Designing a minibinder against a NifU domain

The target is a NIF system FeS cluster assembly NifU C-terminal domain-containing protein from the Parcubacteria group.

Target sequence: MSSAIESALQEIRPYIAQHLGDIEFVKFEGGTVYVRMLGTCTHCPLSQLTLKAGVEALLKERVEGVENVEAI

Starting binder, 91 residues: NILEFFIKFLDSISLSVDEFRLEDIKKVYKFLKEISKIFPDLRDIAESIKEFLKAVEKADDEERKEFKRAFIITIRILKIVFREKAEKENR

The two are predicted to dock like this:
Amino acid sequence: MSSAIESALQEIRPYIAQHLGDIEFVKFEGGTVYVRMLGTCTHCPLSQLTLKAGVEALLKERVEGVENVEAI
Amino acid sequence: NILEFFIKFLDSISLSVDEFRLEDIKKVYKFLKEISKIFPDLRDIAESIKEFLKAVEKADDEERKEFKRAFIITIRILKIVFREKAEKENR
Repeated sequence: MSSAIESALQEIRPYIAQHLGDIEFVKFEGGTVYVRMLGTCTHCPLSQLTLKAGVEALLKERVEGVENVEAI
Repeated sequence: NILEFFIKFLDSISLSVDEFRLEDIKKVYKFLKEISKIFPDLRDIAESIKEFLKAVEKADDEERKEFKRAFIITIRILKIVFREKAEKENR
């Protein structure tokens, strides 16, 4: 489970790193993937767009059981 | 099918910050909103773009450049997501 999540994140890290800094997988619990965003604000419009329209969309498509993604 | 039309639409959008227009964000939102009627799991994506549009409309010129770059990244990721989704629907 976590290796599939990290693999998906690794694929999009080059896109994210160009603008928003880095993203780190923390844990997966109860259908929620928890990530830490490094080098940008966690609640600004840029971070929220990337988190919901990018990371969450990709993980829900690739990884069975993922329901949402949250930044910590 | 509608997923393939959306992919072609995304492919038509310039990913150059200089050529990318704020109206392209609105078009992506509107198209995705229609798709979410068929694929309800996409509703959260459409809502996040709607909220992002509110921020873009309030942004100054400097912020708008950063917002365009962020949305271009989002388009690149969405192309990946929707190509995979379309492949699954074709099976």

The binder rests its third and fourth helices against a largely helical surface. Its F52, F67 and F71 cover the target's P45, L46 and L49, while its I77 and V81 lie along the target's I12, G54, A57 and L58. At the edge, binder E84, K85 and K88 form salt bridges with target R62 and E61.

All structures and binding effects here are computed, and only experiments could confirm them. Each design edits the template, meaning the best binder so far.

Problem: Is predicted binding preserved, improved or reduced following F52R and I73V?

Solution: Reduced. Binder residue 52 keeps target P45 but loses L49, residue 73 trades target Y15 for L20, and the binder shifts. Charged arginine may be a poor substitute for a ring on this hydrophobic patch.

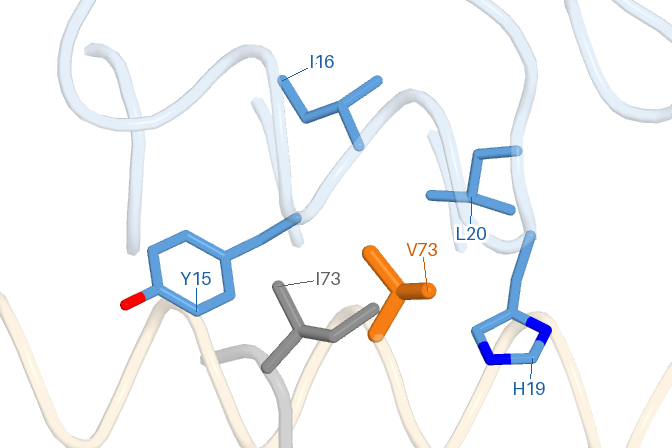
I73V near target Y15, H19 and L20, with the old side chain gray, the new one orange and target residues blue. Here and below, any dashes link polar atoms that lie close in one sampled model; the discussion ignores those that don't recur across predictions.

Problem: Do S48D and E84V cost us any predicted binding?

Solution: Yes, a great deal, and no reliable placement emerges. Binder S48 touched target K52, and E84 paired with target R62, a salt bridge valine cannot make.

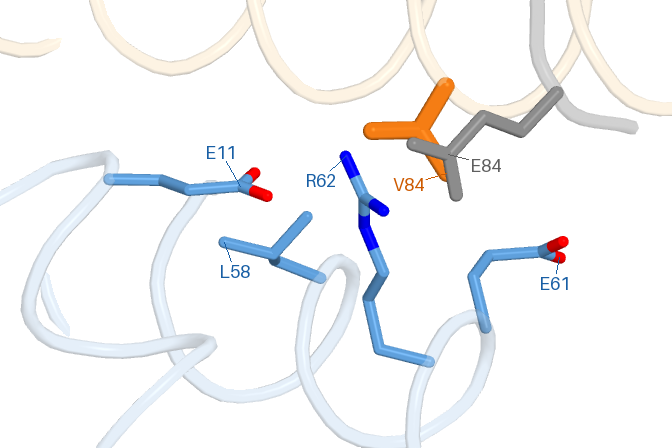
E84V near target E61 and R62.

Problem: Could R69M and E84L weaken the modelled interaction?

Solution: Yes, they likely weaken it. Binder M69 only grazes target H19, where arginine rested. L84 reaches target E61 and R62 but gives up the charge pairing.

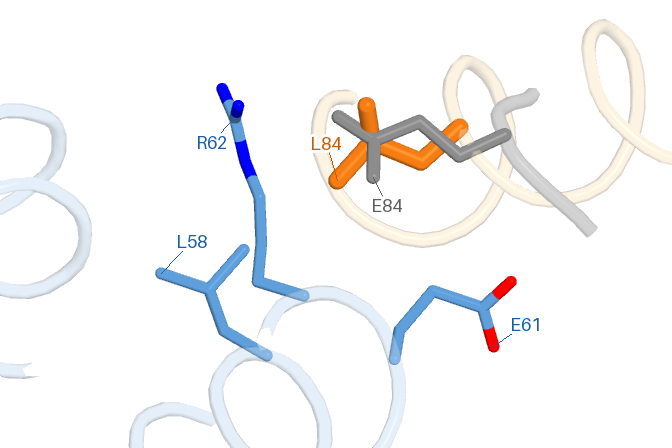
E84L near target L58, E61 and R62.

Problem: Is predicted binding preserved, improved or reduced following A55S, I77A and V81A?

Solution: Greatly reduced, with the binder's position left uncertain. Binder A55 met target P45, I77 met I12 and G54, and V81 met A57, L58 and E61. Trimming the latter two probably hollows out the interface.

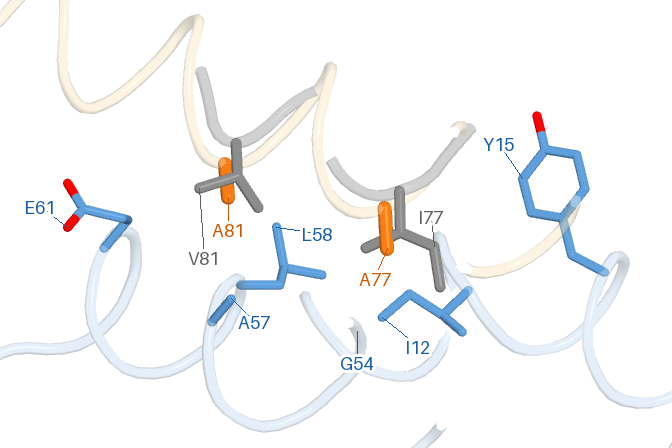
I77A and V81A near target I12, G54, A57 and L58.

Problem: Do A55F, E66N and K88Y cost us any predicted binding?

Solution: Yes, heavily, and no dependable complex appears. Binder E66 only brushed target L46. Phenylalanine may crowd target P45, and tyrosine cannot replace lysine's salt bridge to target E61.

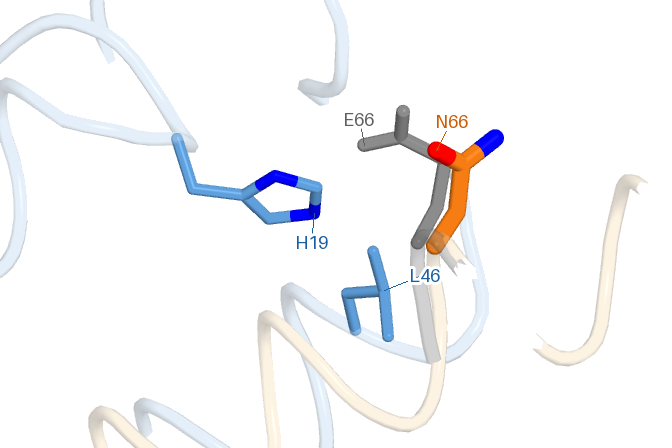
E66N near target H19 and L46.

Problem: Could K26R, I73V and K85R weaken the modelled interaction?

Solution: Unlikely; they should strengthen it. Binder V73 still meets target Y15 and H19, R85 keeps the bridge to target E61, and residue 26 makes no lasting contact. These similar contacts leave the gain unexplained, though it casts suspicion on F52R in the earlier I73V design. All three edits enter the template.

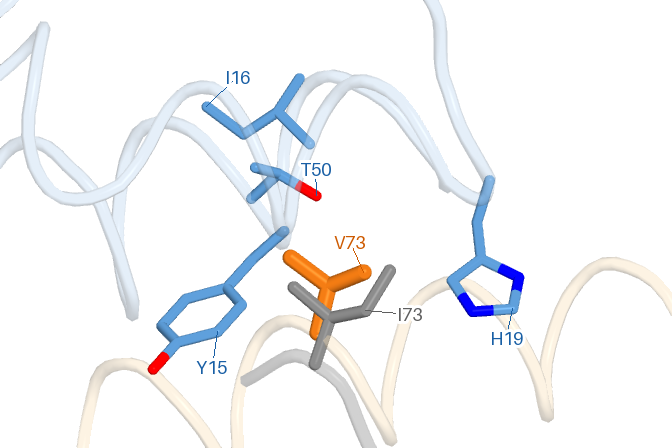
I73V near target Y15, I16 and H19.

Problem: Is predicted binding preserved, improved or reduced following K54R, A70H and I80R?

Solution: Reduced. Binder residue 54 stays off the interface. H70 adds target L20 and a hydrogen bond to L46's backbone. R80, replacing a loosely engaged isoleucine, bonds with target E11 and Y15 but nears the like-charged R62. Binder F52 loses target P45.

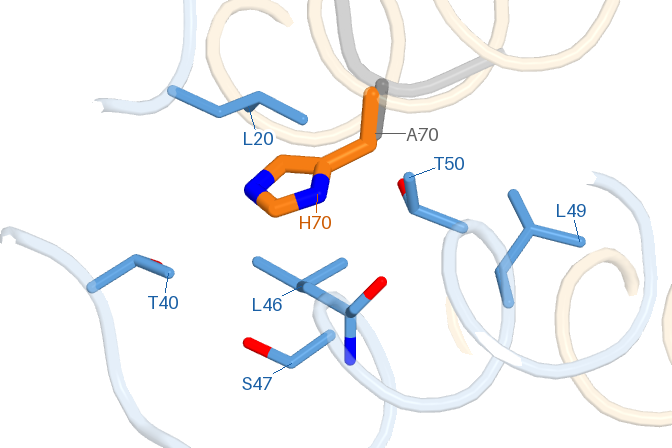
A70H near target L20, L46 and T50.

Problem: Do E66F, V73A and I80V cost us any predicted binding?

Solution: Yes, binding is expected to fall. Binder F66 gains target H19, but the shorter A73 loses it, and binder F67 leaves target L46. Residue 80 remains marginal.

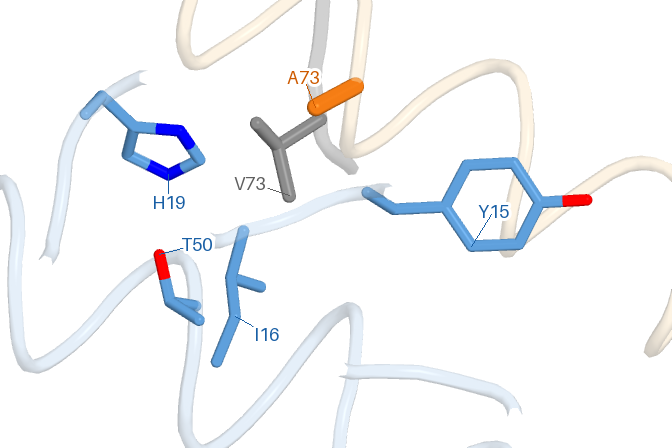
V73A near target Y15, I16 and H19.

Problem: Could S48M, I77S and E84Q weaken the modelled interaction?

Solution: Yes, probably severely, and the binder has no trustworthy placement. Its S48 only skimmed the target. Serine at 77 is small and polar for the spot beside target I12 and G54, and glutamine lacks the charge to pair with target R62.

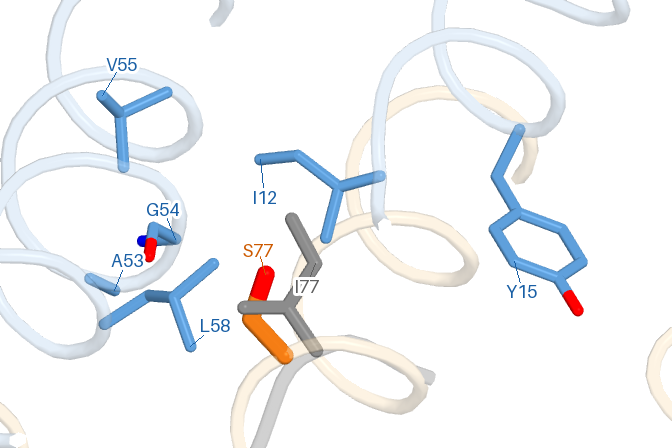
I77S near target I12, G54 and L58.

Problem: Is predicted binding preserved, improved or reduced following I45V, D60S and E84L?

Solution: Reduced. Binder V45 keeps target A53 but loses A57, and L84 again forfeits the bridge to target R62. Residue 60 has no regular target partner, but binder D44 loses its bridge to target K60.

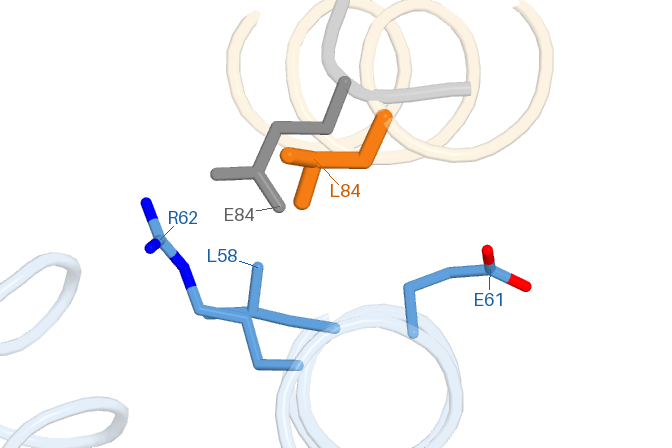
E84L near target E61 and R62.

Problem: Do A70L, V81R and R85N cost us any predicted binding?

Solution: Yes, a large amount, and how the binder sits becomes unclear. Leucine adds bulk against target L46, arginine brings charge to target A57 and L58, and asparagine cannot form a salt bridge with target E61. Any of these could contribute.

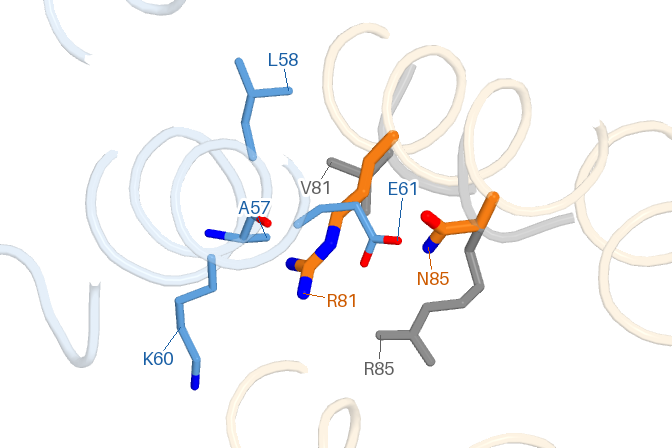
V81R and R85N, laid onto the earlier design's pose, near target A57, L58 and E61.

Problem: Could R69K and R76N weaken the modelled interaction?

Solution: Unlikely; they should strengthen it. Binder K69 and N76 retain target H19 and Y15 respectively, while binder A70 and V73 gain target L20. Smaller side chains may let the helix settle closer, though neither edit is tested alone. Both join the template.

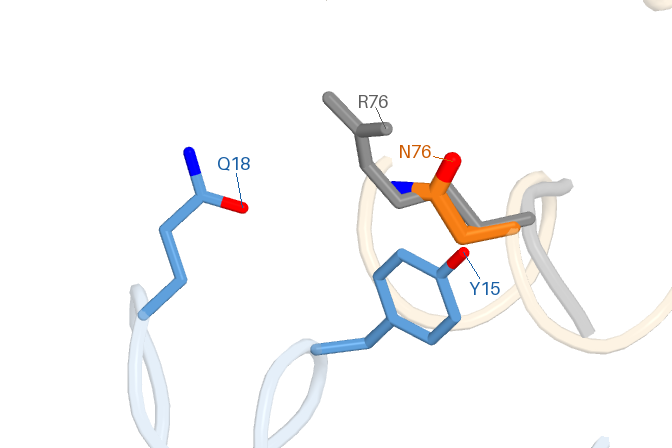
R76N near target Y15 and Q18.

Problem: Is predicted binding preserved, improved or reduced following V17P, A70H and I80R?

Solution: Greatly reduced. Binder residue 17 loses its faint touch on target H19. H70 adds hydrogen bonds to target L46 and T50, while R80 trades target E11 for Y15 and approaches R62. Binder F52 loses target P45.

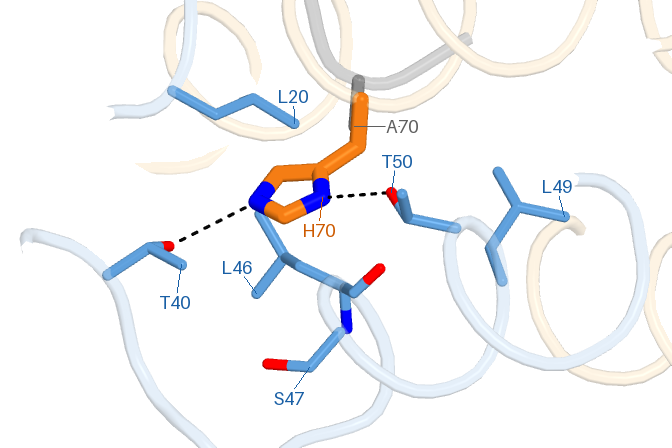
A70H near target L20, L46 and T50.

Problem: Do F67I, F82V and E84L cost us any predicted binding?

Solution: Yes, some is lost. Binder I67 keeps target L46, but it, F52 and A55 all lose target P45. L84 drops the bridge to target R62, and residue 82 stays out of contact.

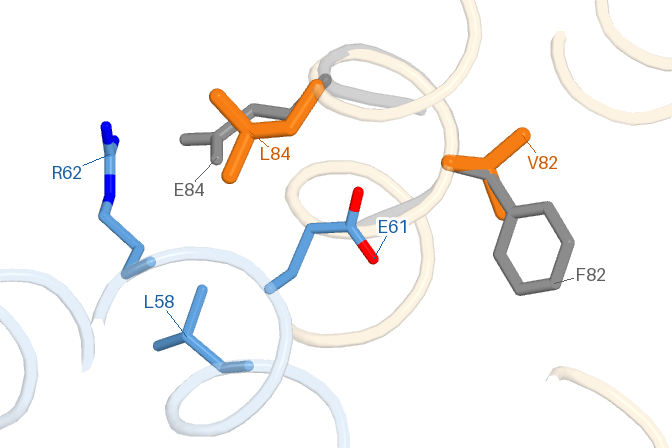
E84L and F82V near target L58, E61 and R62.

Problem: Could A70H and I80R weaken the modelled interaction?

Solution: Yes, they likely weaken it sharply. Binder H70 hydrogen-bonds to target L46 and T50, and R80 bonds with target E11 and Y15, close to R62. Yet binder F52 again loses target P45, suggesting that the larger side chains disturb the fit.

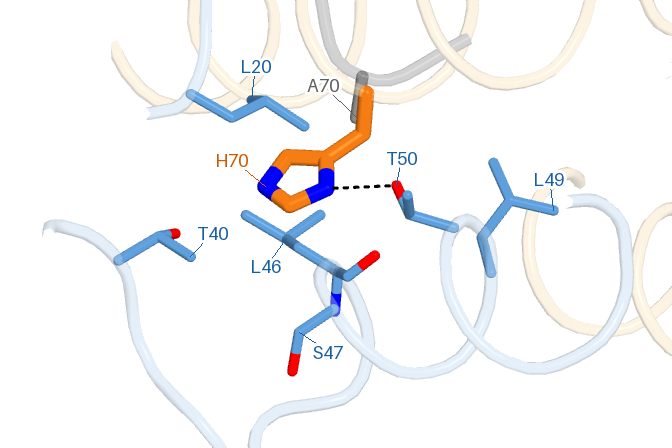
A70H near target L46, L49 and T50.

Problem: Is predicted binding preserved, improved or reduced following R43I and A70H?

Solution: Reduced. Binder residue 43 has no steady target partner, so suspicion falls on H70. It bonds with target L46 and T50, but binder F52 and A55 lose target P45, and S48 loses target K52.

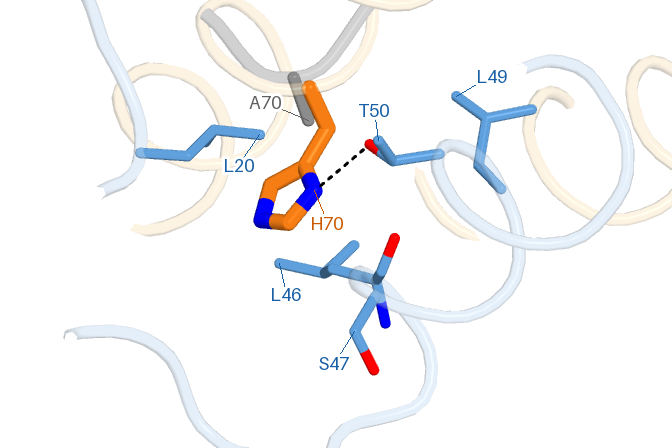
A70H near target L20, L46 and T50.

Problem: Do A70H and V81A cost us any predicted binding?

Solution: Yes, it is expected to drop. Binder H70 bonds to target L46's backbone, but A81 keeps only target L58, giving up A57 and E61. Binder F52 once more leaves target P45.

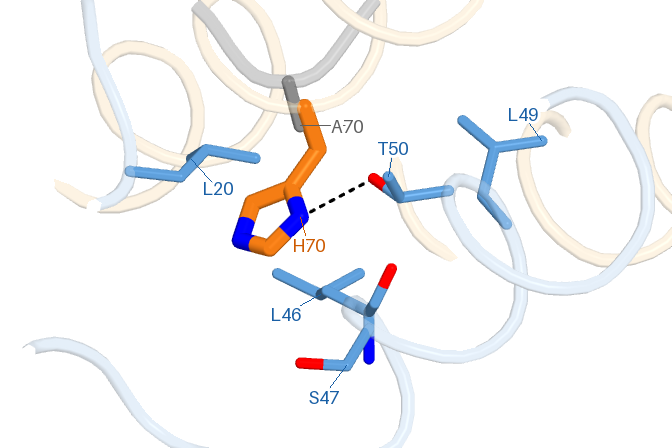
A70H near target L20, L46 and L49.

Problem: Could E66D and V73P weaken the modelled interaction?

Solution: Yes, they likely weaken it. The shorter binder D66 lets go of target L46, and P73 loses target I16 and H19. Proline may also strain the helix.

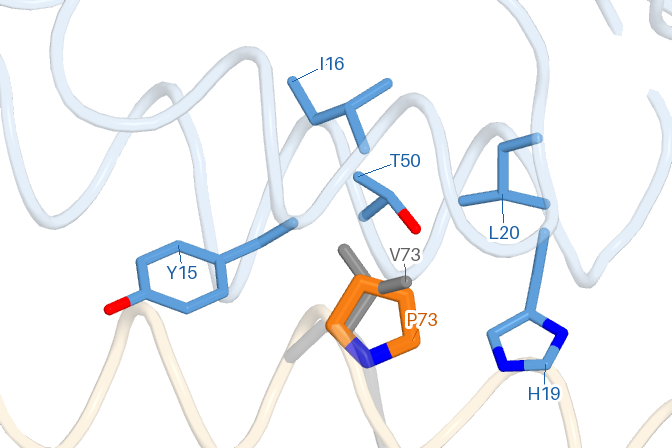
V73P near target Y15, I16, H19 and L20.

Problem: Is predicted binding preserved, improved or reduced following I80R and V81A?

Solution: Greatly reduced. Binder R80 bonds with target E11 and Y15, but A81 loses target E61 and F52 loses target P45. Both I80R and V81A fare worse together than V81A does with A70H, hinting that the arginine is costly. No clash of charge with target R62 appears here, so repulsion cannot be the whole reason.

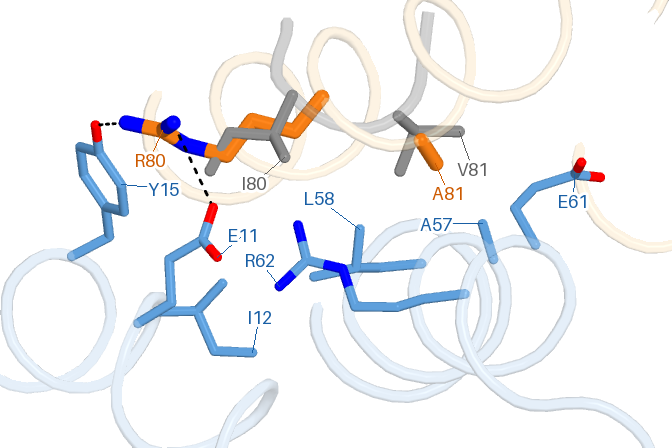
I80R and V81A near target E11, Y15, L58 and E61.

The best design carries K26R, R69K, I73V, R76N and K85R, and is predicted to bind far better than the start.

Final sequence: NILEFFIKFLDSISLSVDEFRLEDIRKVYKFLKEISKIFPDLRDIAESIKEFLKAVEKADDEERKEFKKAFIVTINILKIVFRERAEKENR

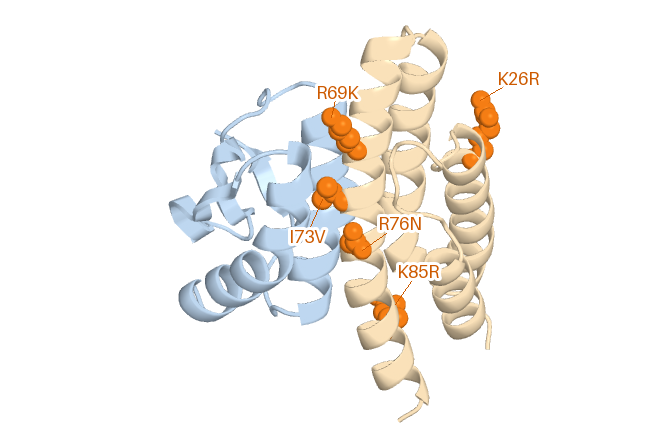
The final complex, with the target pale blue, the binder pale orange and side chains that differ from the start as orange spheres.

Since edits come in groups, lessons about single positions are inferences. The predictions favor a hydrophobic center: binder F52 and F67 over target P45, L46 and L49, with I45, I77 and V81 covering target I12, A53, G54, A57 and L58. They favor compact side chains near target Y15, H19 and L20, namely binder A70 and V73, flanked by K69 and N76. At the edge, they favor an acid at binder 84 for target R62 and bases at 85 and 88 for target E61.

They disfavor shrinking binder 77 or 81, neutralizing 84, enlarging 70, and placing proline at 73 or arginine at 52 or 80. Extra hydrogen bonds do not appear to repay the loss of a snug hydrophobic fit.